Fitting a nanobody to a DUF2750 domain-containing protein

This site on a DUF2750 domain-containing protein from Bacillota poses a problem of mixed chemistry. Its mostly helical surface sets methionine, leucine, isoleucine and tyrosine among several acidic side chains and a lysine. Covering nonpolar groups is generally favorable, but stripping water from the charges beside them has a cost. Every structure and binding outcome here comes from prediction, and none has been measured.

Target sequence: MNKKEFEAVLKVSAEIRYEYFIKKIVDYEEIWGLYDNGWVTTIDENKRVLIPLWPKKEFAEYCARNEWKETIAKSIDLYEFIEEWIPEMKKDKQSTSIFWNNKDSVYRTADNLINDIMLELENY

Starting nanobody: EVQLVESGGGLVQPGRSLTLSCAASGFPVSLRRTGWYRQAPGKQRELVAAIFFRRIDYADSVKGRFTISRDNAKNSIYLQMNSLRPEDTALYYCAAFDVRLNEYYWGQGTQVTVSS

Here is the predicted structure of the unmutated complex.
Amino acid sequence: MNKKEFEAVLKVSAEIRYEYFIKKIVDYEEIWGLYDNGWVTTIDENKRVLIPLWPKKEFAEYCARNEWKETIAKSIDLYEFIEEWIPEMKKDKQSTSIFWNNKDSVYRTADNLINDIMLELENY
Amino acid sequence: EVQLVESGGGLVQPGRSLTLSCAASGFPVSLRRTGWYRQAPGKQRELVAAIFFRRIDYADSVKGRFTISRDNAKNSIYLQMNSLRPEDTALYYCAAFDVRLNEYYWGQGTQVTVSS
Repeated sequence: MNKKEFEAVLKVSAEIRYEYFIKKIVDYEEIWGLYDNGWVTTIDENKRVLIPLWPKKEFAEYCARNEWKETIAKSIDLYEFIEEWIPEMKKDKQSTSIFWNNKDSVYRTADNLINDIMLELENY
Repeated sequence: EVQLVESGGGLVQPGRSLTLSCAASGFPVSLRRTGWYRQAPGKQRELVAAIFFRRIDYADSVKGRFTISRDNAKNSIYLQMNSLRPEDTALYYCAAFDVRLNEYYWGQGTQVTVSS
């Protein structure tokens, strides 16, 4: 991805970054997280466990700083995510933090996320 | 109510071909992971082939010989089995997975026997 596109995507609102995320993960059939002897999770102000996810390696790497500086970006196959991660997240009541840019992100439950992914898949 | 009804099994000679059909009702095959599993006597049930949107998976033992396909208008899936071998002998099940309910649905199975 060229530098101009990278910077432009980081600057748009979290809602536009969410739309970008859905399109890119379905197009490339992969999702990115941060990994350090286990997948990175965080806890929000309401004590909800969140899994941070990104549409591309570069965006996850951009956020591998501070408490995440020892992590690596690692990909998840889209169909593995749908078939294995989503059911486990529902069971454990985990949600997602979509496309953190060191400022904000979009919160999505497993149910909301799978619905949006499935709808985008229908375009193909 | 979800139902899966298999057909097309039978006795065939090694090297011949057979087509299995699965008619689904109660859900659209286009929106679920659907596929074929098989179980030989004394063995565990194993995946043969599955289709989910653009993703198609095959067991290594059948790659190049078997082809899964889907007909959304008939709400059906098919398994084309070419170059059949005696080790393909098994009870073949149609299955669907509902990711929202985390549930598998199974047909009753159709027997495929490959022998001289």

Numbering is sequential along each chain and follows no antibody scheme. In the binder's CDR2 loop, Phe52 and Phe53 cover nonpolar surface, while Arg54 and Arg55 pair with target Glu29 and Asp77. From CDR1, Leu31 and Arg33 meet target Glu122 and Glu83. From CDR3, Val99, Arg100 and Asn102 reach target Ile82, Lys90 and Pro87, respectively. This design is the first lead, and each round is built on the current lead and compared with it.

Round 1 puts tryptophan in place of binder Phe53 and leucine in place of Arg54. The predicted verdict is strongly destabilizing for binding. In the lead, Phe53 rests on target Met118, Leu121 and Glu122, while Arg54 pairs with target Glu29 and hydrogen bonds to the backbone of Val26. The variant has no reliable placement on the target, and neither mutation can be blamed alone. Both are dropped.

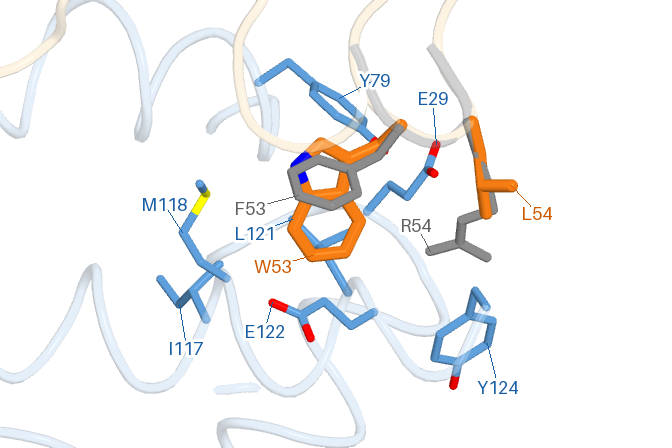
Tryptophan in place of Phe53 and leucine in place of Arg54, laid onto the lead's pose near target Glu29 and Met118, with old side chains gray, new ones orange and target residues blue. Only one of the repeated predictions is pictured each time, with dashes for its possible hydrogen bonds; a bond that most other predictions lack is treated as absent in the text.

In round 2, threonine in place of binder Phe52 and lysine in place of Arg55 render the binder far less sticky in the model. Phe52 had nestled against target Tyr79, Ile82 and Met118, and Arg55 against target Asp77 and Tyr79. No dependable complex emerges, perhaps because threonine covers less surface or lysine has less reach. The lead stands.

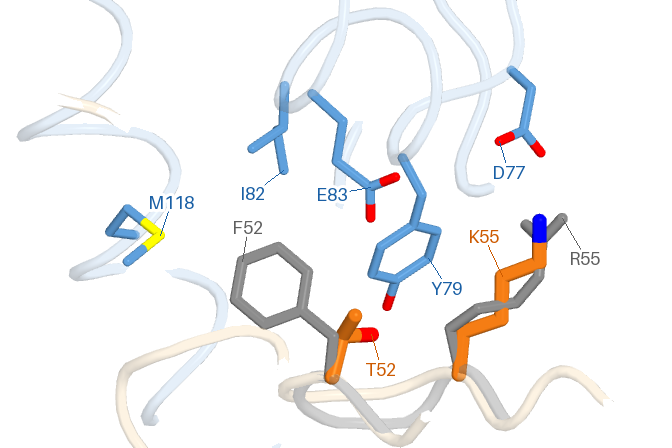
Threonine in place of Phe52 and lysine in place of Arg55, laid onto the lead's pose near target Asp77, Tyr79 and Ile82.

Carrying lysine in place of Leu31 and glutamate in place of Asn102, the round 3 binder is predicted to be stronger than the current lead. Leucine could only lean on target Glu122, whereas lysine keeps that contact and adds a salt bridge. Binder Glu102 lies on target Pro87 as asparagine did, and binder Val99 gains contact with target Met118. The new charge pair is a plausible explanation, although it is not tested alone. Both mutations carry forward.

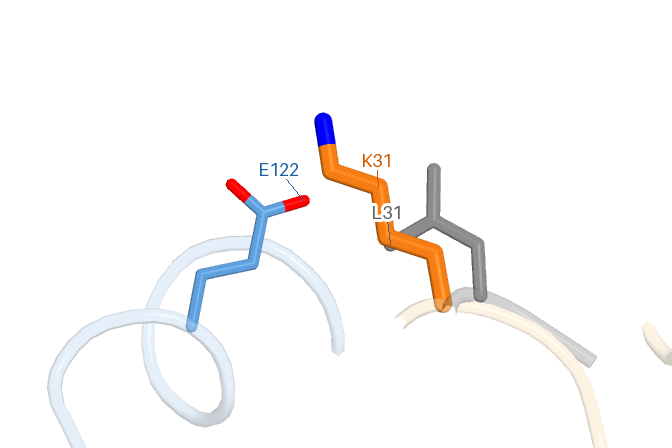
Lysine in place of Leu31, beside target Glu122.

Round 4 tries asparagine in place of binder Phe53, and modelled binding drops sharply. A small polar amide replaces the ring that covered target Met118 and Leu121, and the binder no longer docks convincingly. As a single mutation, this points directly to position 53, whose nonpolar bulk probably anchors the loop. Phenylalanine stays.

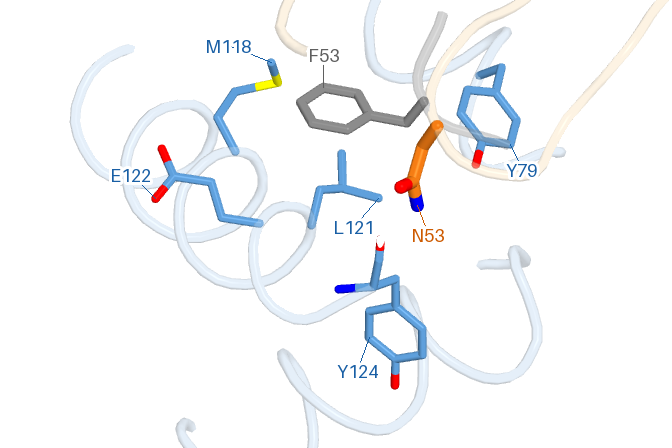
Asparagine in place of Phe53, with target Met118, Leu121 and Glu122.

With methionine in place of binder Phe52 and isoleucine in place of Arg55 in round 5, the predicted interaction is severely undermined. Methionine is nonpolar but offers target Tyr79 and Ile82 no flat ring, and isoleucine cannot form a salt bridge with target Asp77. Either loss could explain why no clear binding mode appears, and the lead is unchanged.

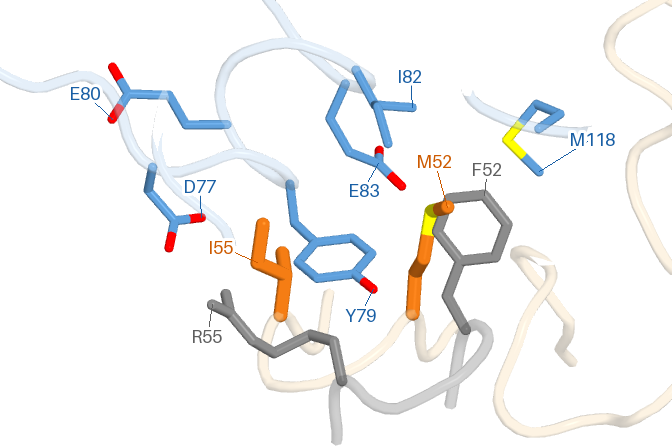
Methionine in place of Phe52 and isoleucine in place of Arg55, with target Asp77, Tyr79 and Ile82.

Round 6 gives the binder isoleucine in place of Arg54, tyrosine in place of Arg55 and valine in place of Glu102. The computed verdict is destabilizing for binding. The nanobody adopts a different pose, with Tyr55 against target Tyr18, Arg108 and Asn112 and hydrogen bonded to Asp116. Binder Ile54 only grazes target Asn112, and binder Val102 lands on target Ala8 and Val9. The lost arginine salt bridges may have helped set the original orientation. New contacts need not mean a better design, and the lead is retained.

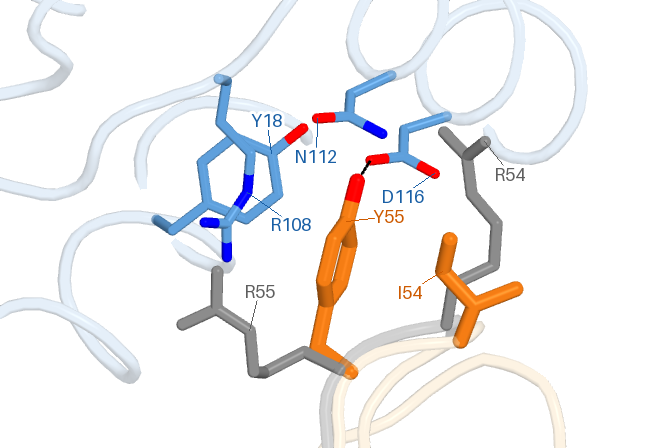
Tyrosine in place of Arg55 and isoleucine in place of Arg54, with the old binder laid onto the new pose near target Tyr18, Arg108, Asn112 and Asp116.

In round 7, methionine in place of Phe52 leaves the binder much less sticky, by prediction. The ring's fit against target Tyr79, Ile82 and Met118 gives way to an uncertain placement, even with binder Arg55 intact. This mutation alone is therefore enough for a loss like that of round 5. Being hydrophobic seems insufficient here, and the ring's shape and rigidity probably matter. The lead keeps Phe52.

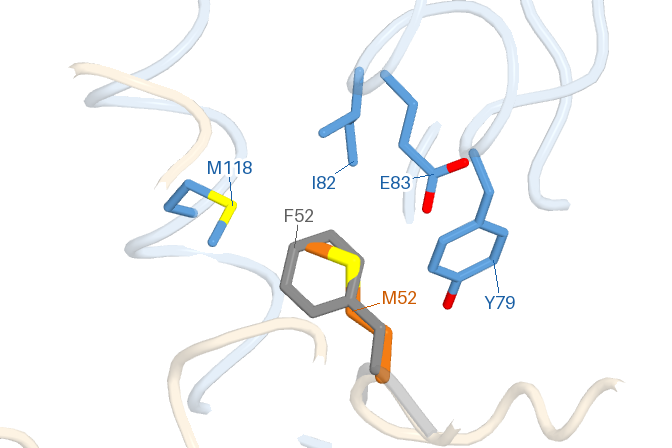
Methionine in place of Phe52, with target Tyr79, Ile82 and Met118.

Carrying leucine in place of Arg32, tyrosine in place of Phe97 and valine in place of Arg100, the round 8 binder is expected to be stronger than the current lead. Position 32 has no lasting target contact before or after, and Tyr97 just brushes target Pro87. Val100 gives up arginine's contacts with target Asn115 and Met118 but keeps the hydrogen bond to Lys90, which uses the binder's backbone.

Elsewhere, salt bridges form from binder Arg55 to target Glu29 and from binder Glu102 to target Lys90. Binder Lys31 loses its packing against target Glu122 but remains paired with it by charge. The benefit may thus be indirect, and no single mutation can claim it. All three enter the lead.

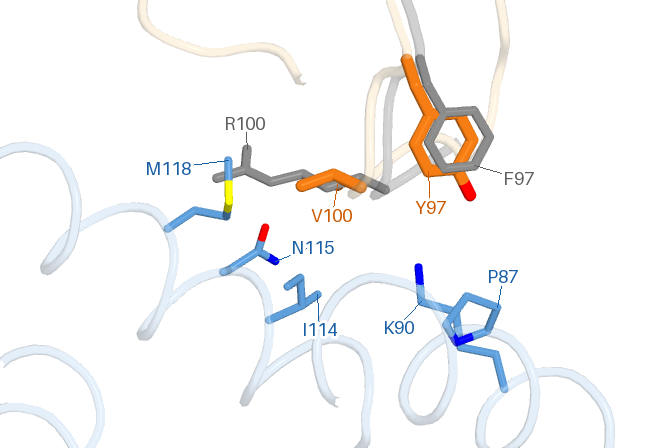
Valine in place of Arg100 and tyrosine in place of Phe97, with target Pro87, Lys90 and Asn115.

Round 9 tries lysine in place of binder Arg54, and binding falls, according to the model. Lysine preserves the salt bridge to target Glu29 but loses the hydrogen bond to the target's Val26 backbone and the packing against Glu29 and Tyr124. Arginine's flat guanidinium group, rich in hydrogen bond donors, apparently supplies more than charge. Arg54 stays.

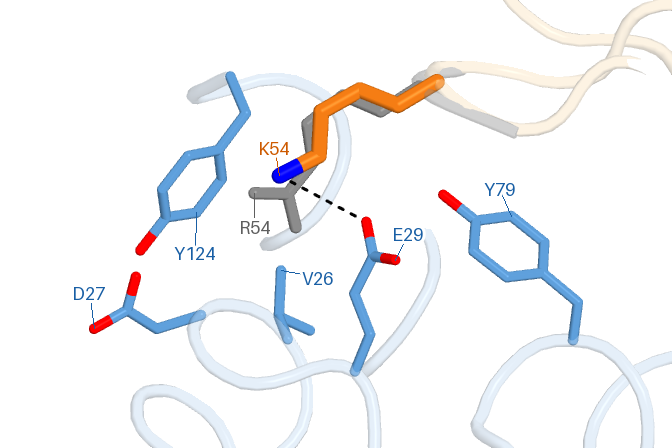
Lysine in place of Arg54, with target Val26, Glu29 and Tyr124.

With serine in place of binder Phe53 and proline in place of Arg54 in round 10, the modelled interaction is badly undermined. No trustworthy pose remains. Serine is probably too small and polar to cover target Met118 and Leu121, while proline has no charge for target Glu29 and may distort the loop. Neither is kept.

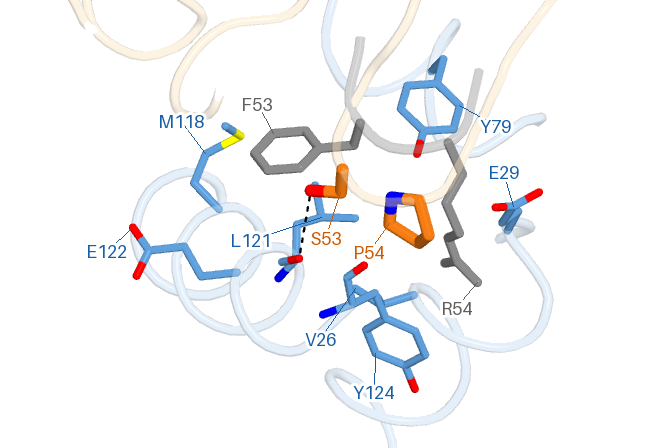
Serine in place of Phe53 and proline in place of Arg54, with target Glu29, Met118 and Leu121.

Round 11 puts serine in place of binder Arg33, isoleucine in place of Phe52 and aspartate in place of Glu102. The predicted verdict is heavily destabilizing. In the lead, Arg33 and Glu102 form salt bridges with target Glu83 and Lys90. The variant removes one partner, shortens the other and cannot be placed with confidence. Losing the Phe52 ring might suffice, so little can be concluded about the other two mutations. The lead stands.

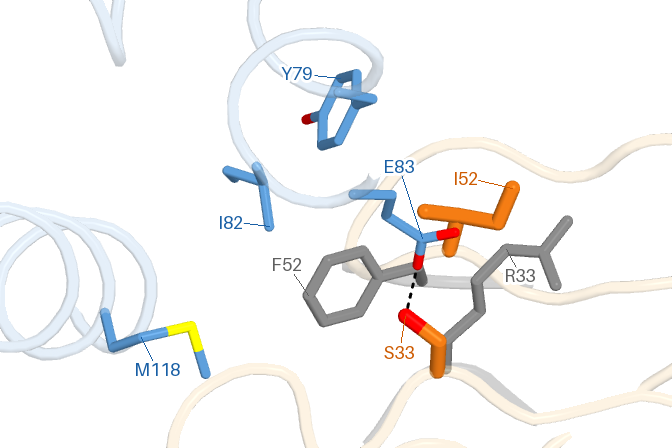
Isoleucine in place of Phe52 and serine in place of Arg33, with target Tyr79, Ile82 and Glu83.

In round 12, asparagine in place of Phe53, glutamate in place of Arg55 and glycine in place of Glu102 are predicted to render the binder far less sticky. Its position on the target is unresolved. Asn53 is already damaging alone, as round 4 shows. In addition, Glu55 would bring negative charge toward target Glu29 and Asp77, and glycine has no side chain for target Lys90. All three are discarded.

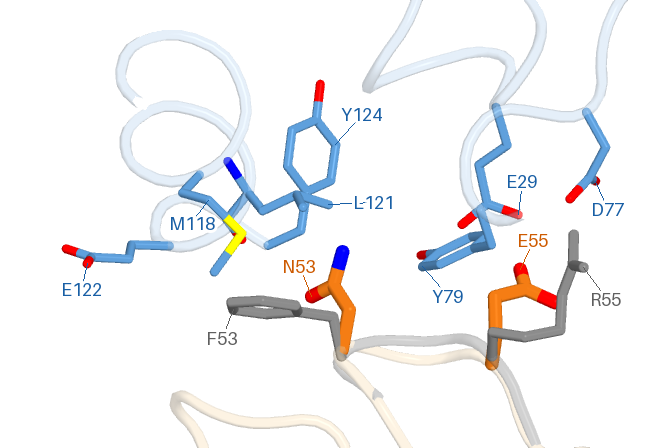
Asparagine in place of Phe53 and glutamate in place of Arg55, laid onto the lead's pose near target Glu29, Asp77 and Met118.

Carrying lysine in place of Arg54, leucine in place of Arg55 and tryptophan in place of Val99, the round 13 binder is predicted to be much weaker than the current lead. Val99 had fitted against target Ile82, Ile114 and Met118, where tryptophan may be too large. With both CDR2 arginines also gone and no credible complex to inspect, crowding remains a guess. The lead is unchanged.

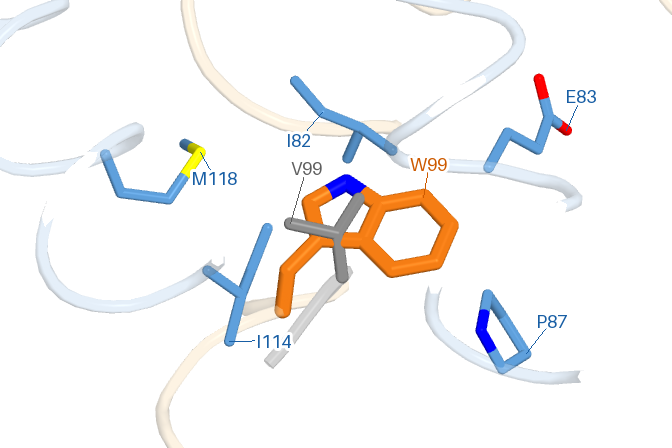
Tryptophan in place of Val99, with target Ile82, Ile114 and Met118.

Round 14 tries histidine in place of binder Lys31, tyrosine in place of Arg33 and valine in place of Glu102, and computed binding drops steeply. His31 touches target Met118 and hydrogen bonds to Glu122, Tyr33 hardly reaches target Glu83, and Val102 still rests on target Pro87. Each position loses its salt bridge, however, and binder Arg55 loses its bridge to target Glu29. This suggests that the charge pairs matter collectively, even with both CDR2 phenylalanines present. None of the mutations is kept.

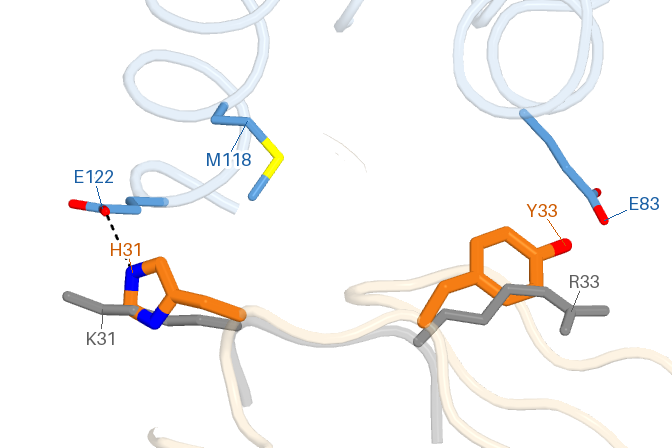
Histidine in place of Lys31 and tyrosine in place of Arg33, with target Glu83, Met118 and Glu122.

With tryptophan in place of binder Tyr104 in round 15, the predicted interaction is reinforced. Neither side chain touches the target consistently, so the contacts do not explain the gain. Trp104 joins the lead.

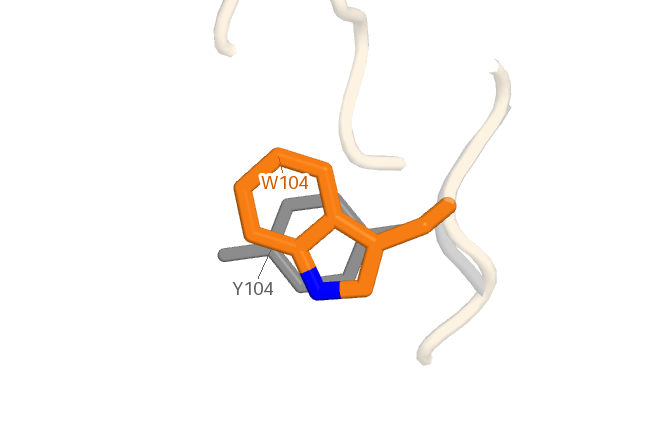
Tryptophan in place of Tyr104, with no target residue close enough to draw.

Round 16 puts tryptophan in place of binder Glu102. The modelled verdict is destabilizing for binding. Tryptophan lies against target Pro87 and Lys90 but cannot keep glutamate's salt bridge to that lysine. Binder Val100 also loses its backbone hydrogen bond to target Lys90, and binder Arg55 its bridge to target Glu29. The added packing seems not to repay these polar losses, and Glu102 stays.

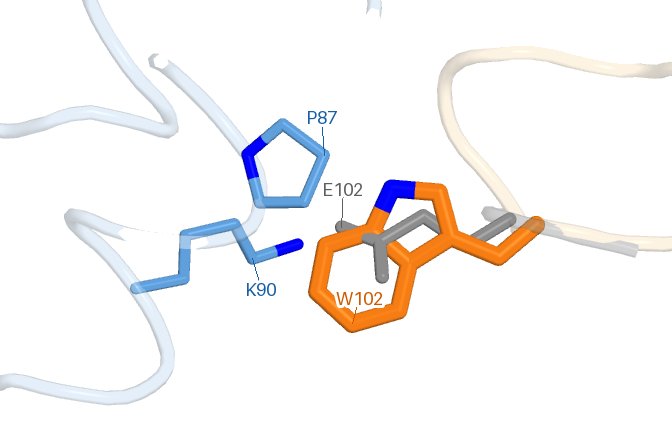
Tryptophan in place of Glu102, with target Pro87 and Lys90.

The best design overall is the lead from round 15, which carries Lys31, Leu32, Tyr97, Val100, Glu102 and Trp104. It is predicted to bind far better than the starting nanobody, and its interface is modelled with confidence.

Final sequence: EVQLVESGGGLVQPGRSLTLSCAASGFPVSKLRTGWYRQAPGKQRELVAAIFFRRIDYADSVKGRFTISRDNAKNSIYLQMNSLRPEDTALYYCAAYDVVLEEWYWGQGTQVTVSS

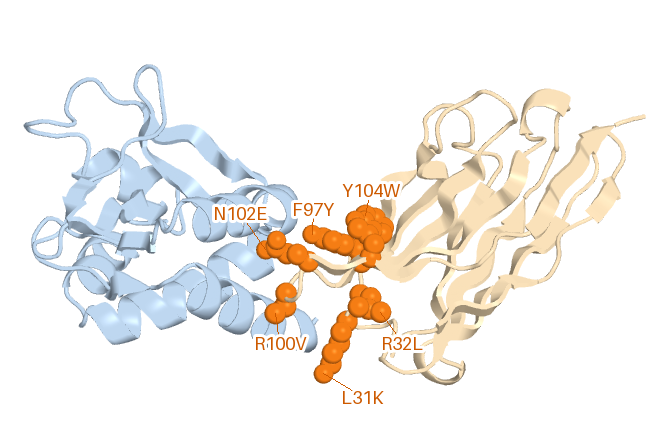
The whole final complex, with the target pale blue, the binder pale orange and the side chains that differ from the start as orange spheres.

For this target, the predictions favor an aromatic center surrounded by matched charges. Binder positions 52 and 53 do best as phenylalanines over target Tyr79, Ile82, Met118 and Leu121, and position 54 as an arginine reaching target Val26, Glu29 and Tyr124. Single mutations support those choices, as they do binder Glu102 opposite target Lys90. Grouped mutations suggest keeping binder Lys31, Arg33 and Arg55 positive, facing target Glu122, Glu83 and Asp77. Valine serves at binder positions 99 and 100, and tryptophan is favored at 104 for no evident reason. The predictions argue against small or flexible replacements for the CDR2 rings, against treating lysine as equal to arginine at 54, and against trading salt bridges for nonpolar bulk.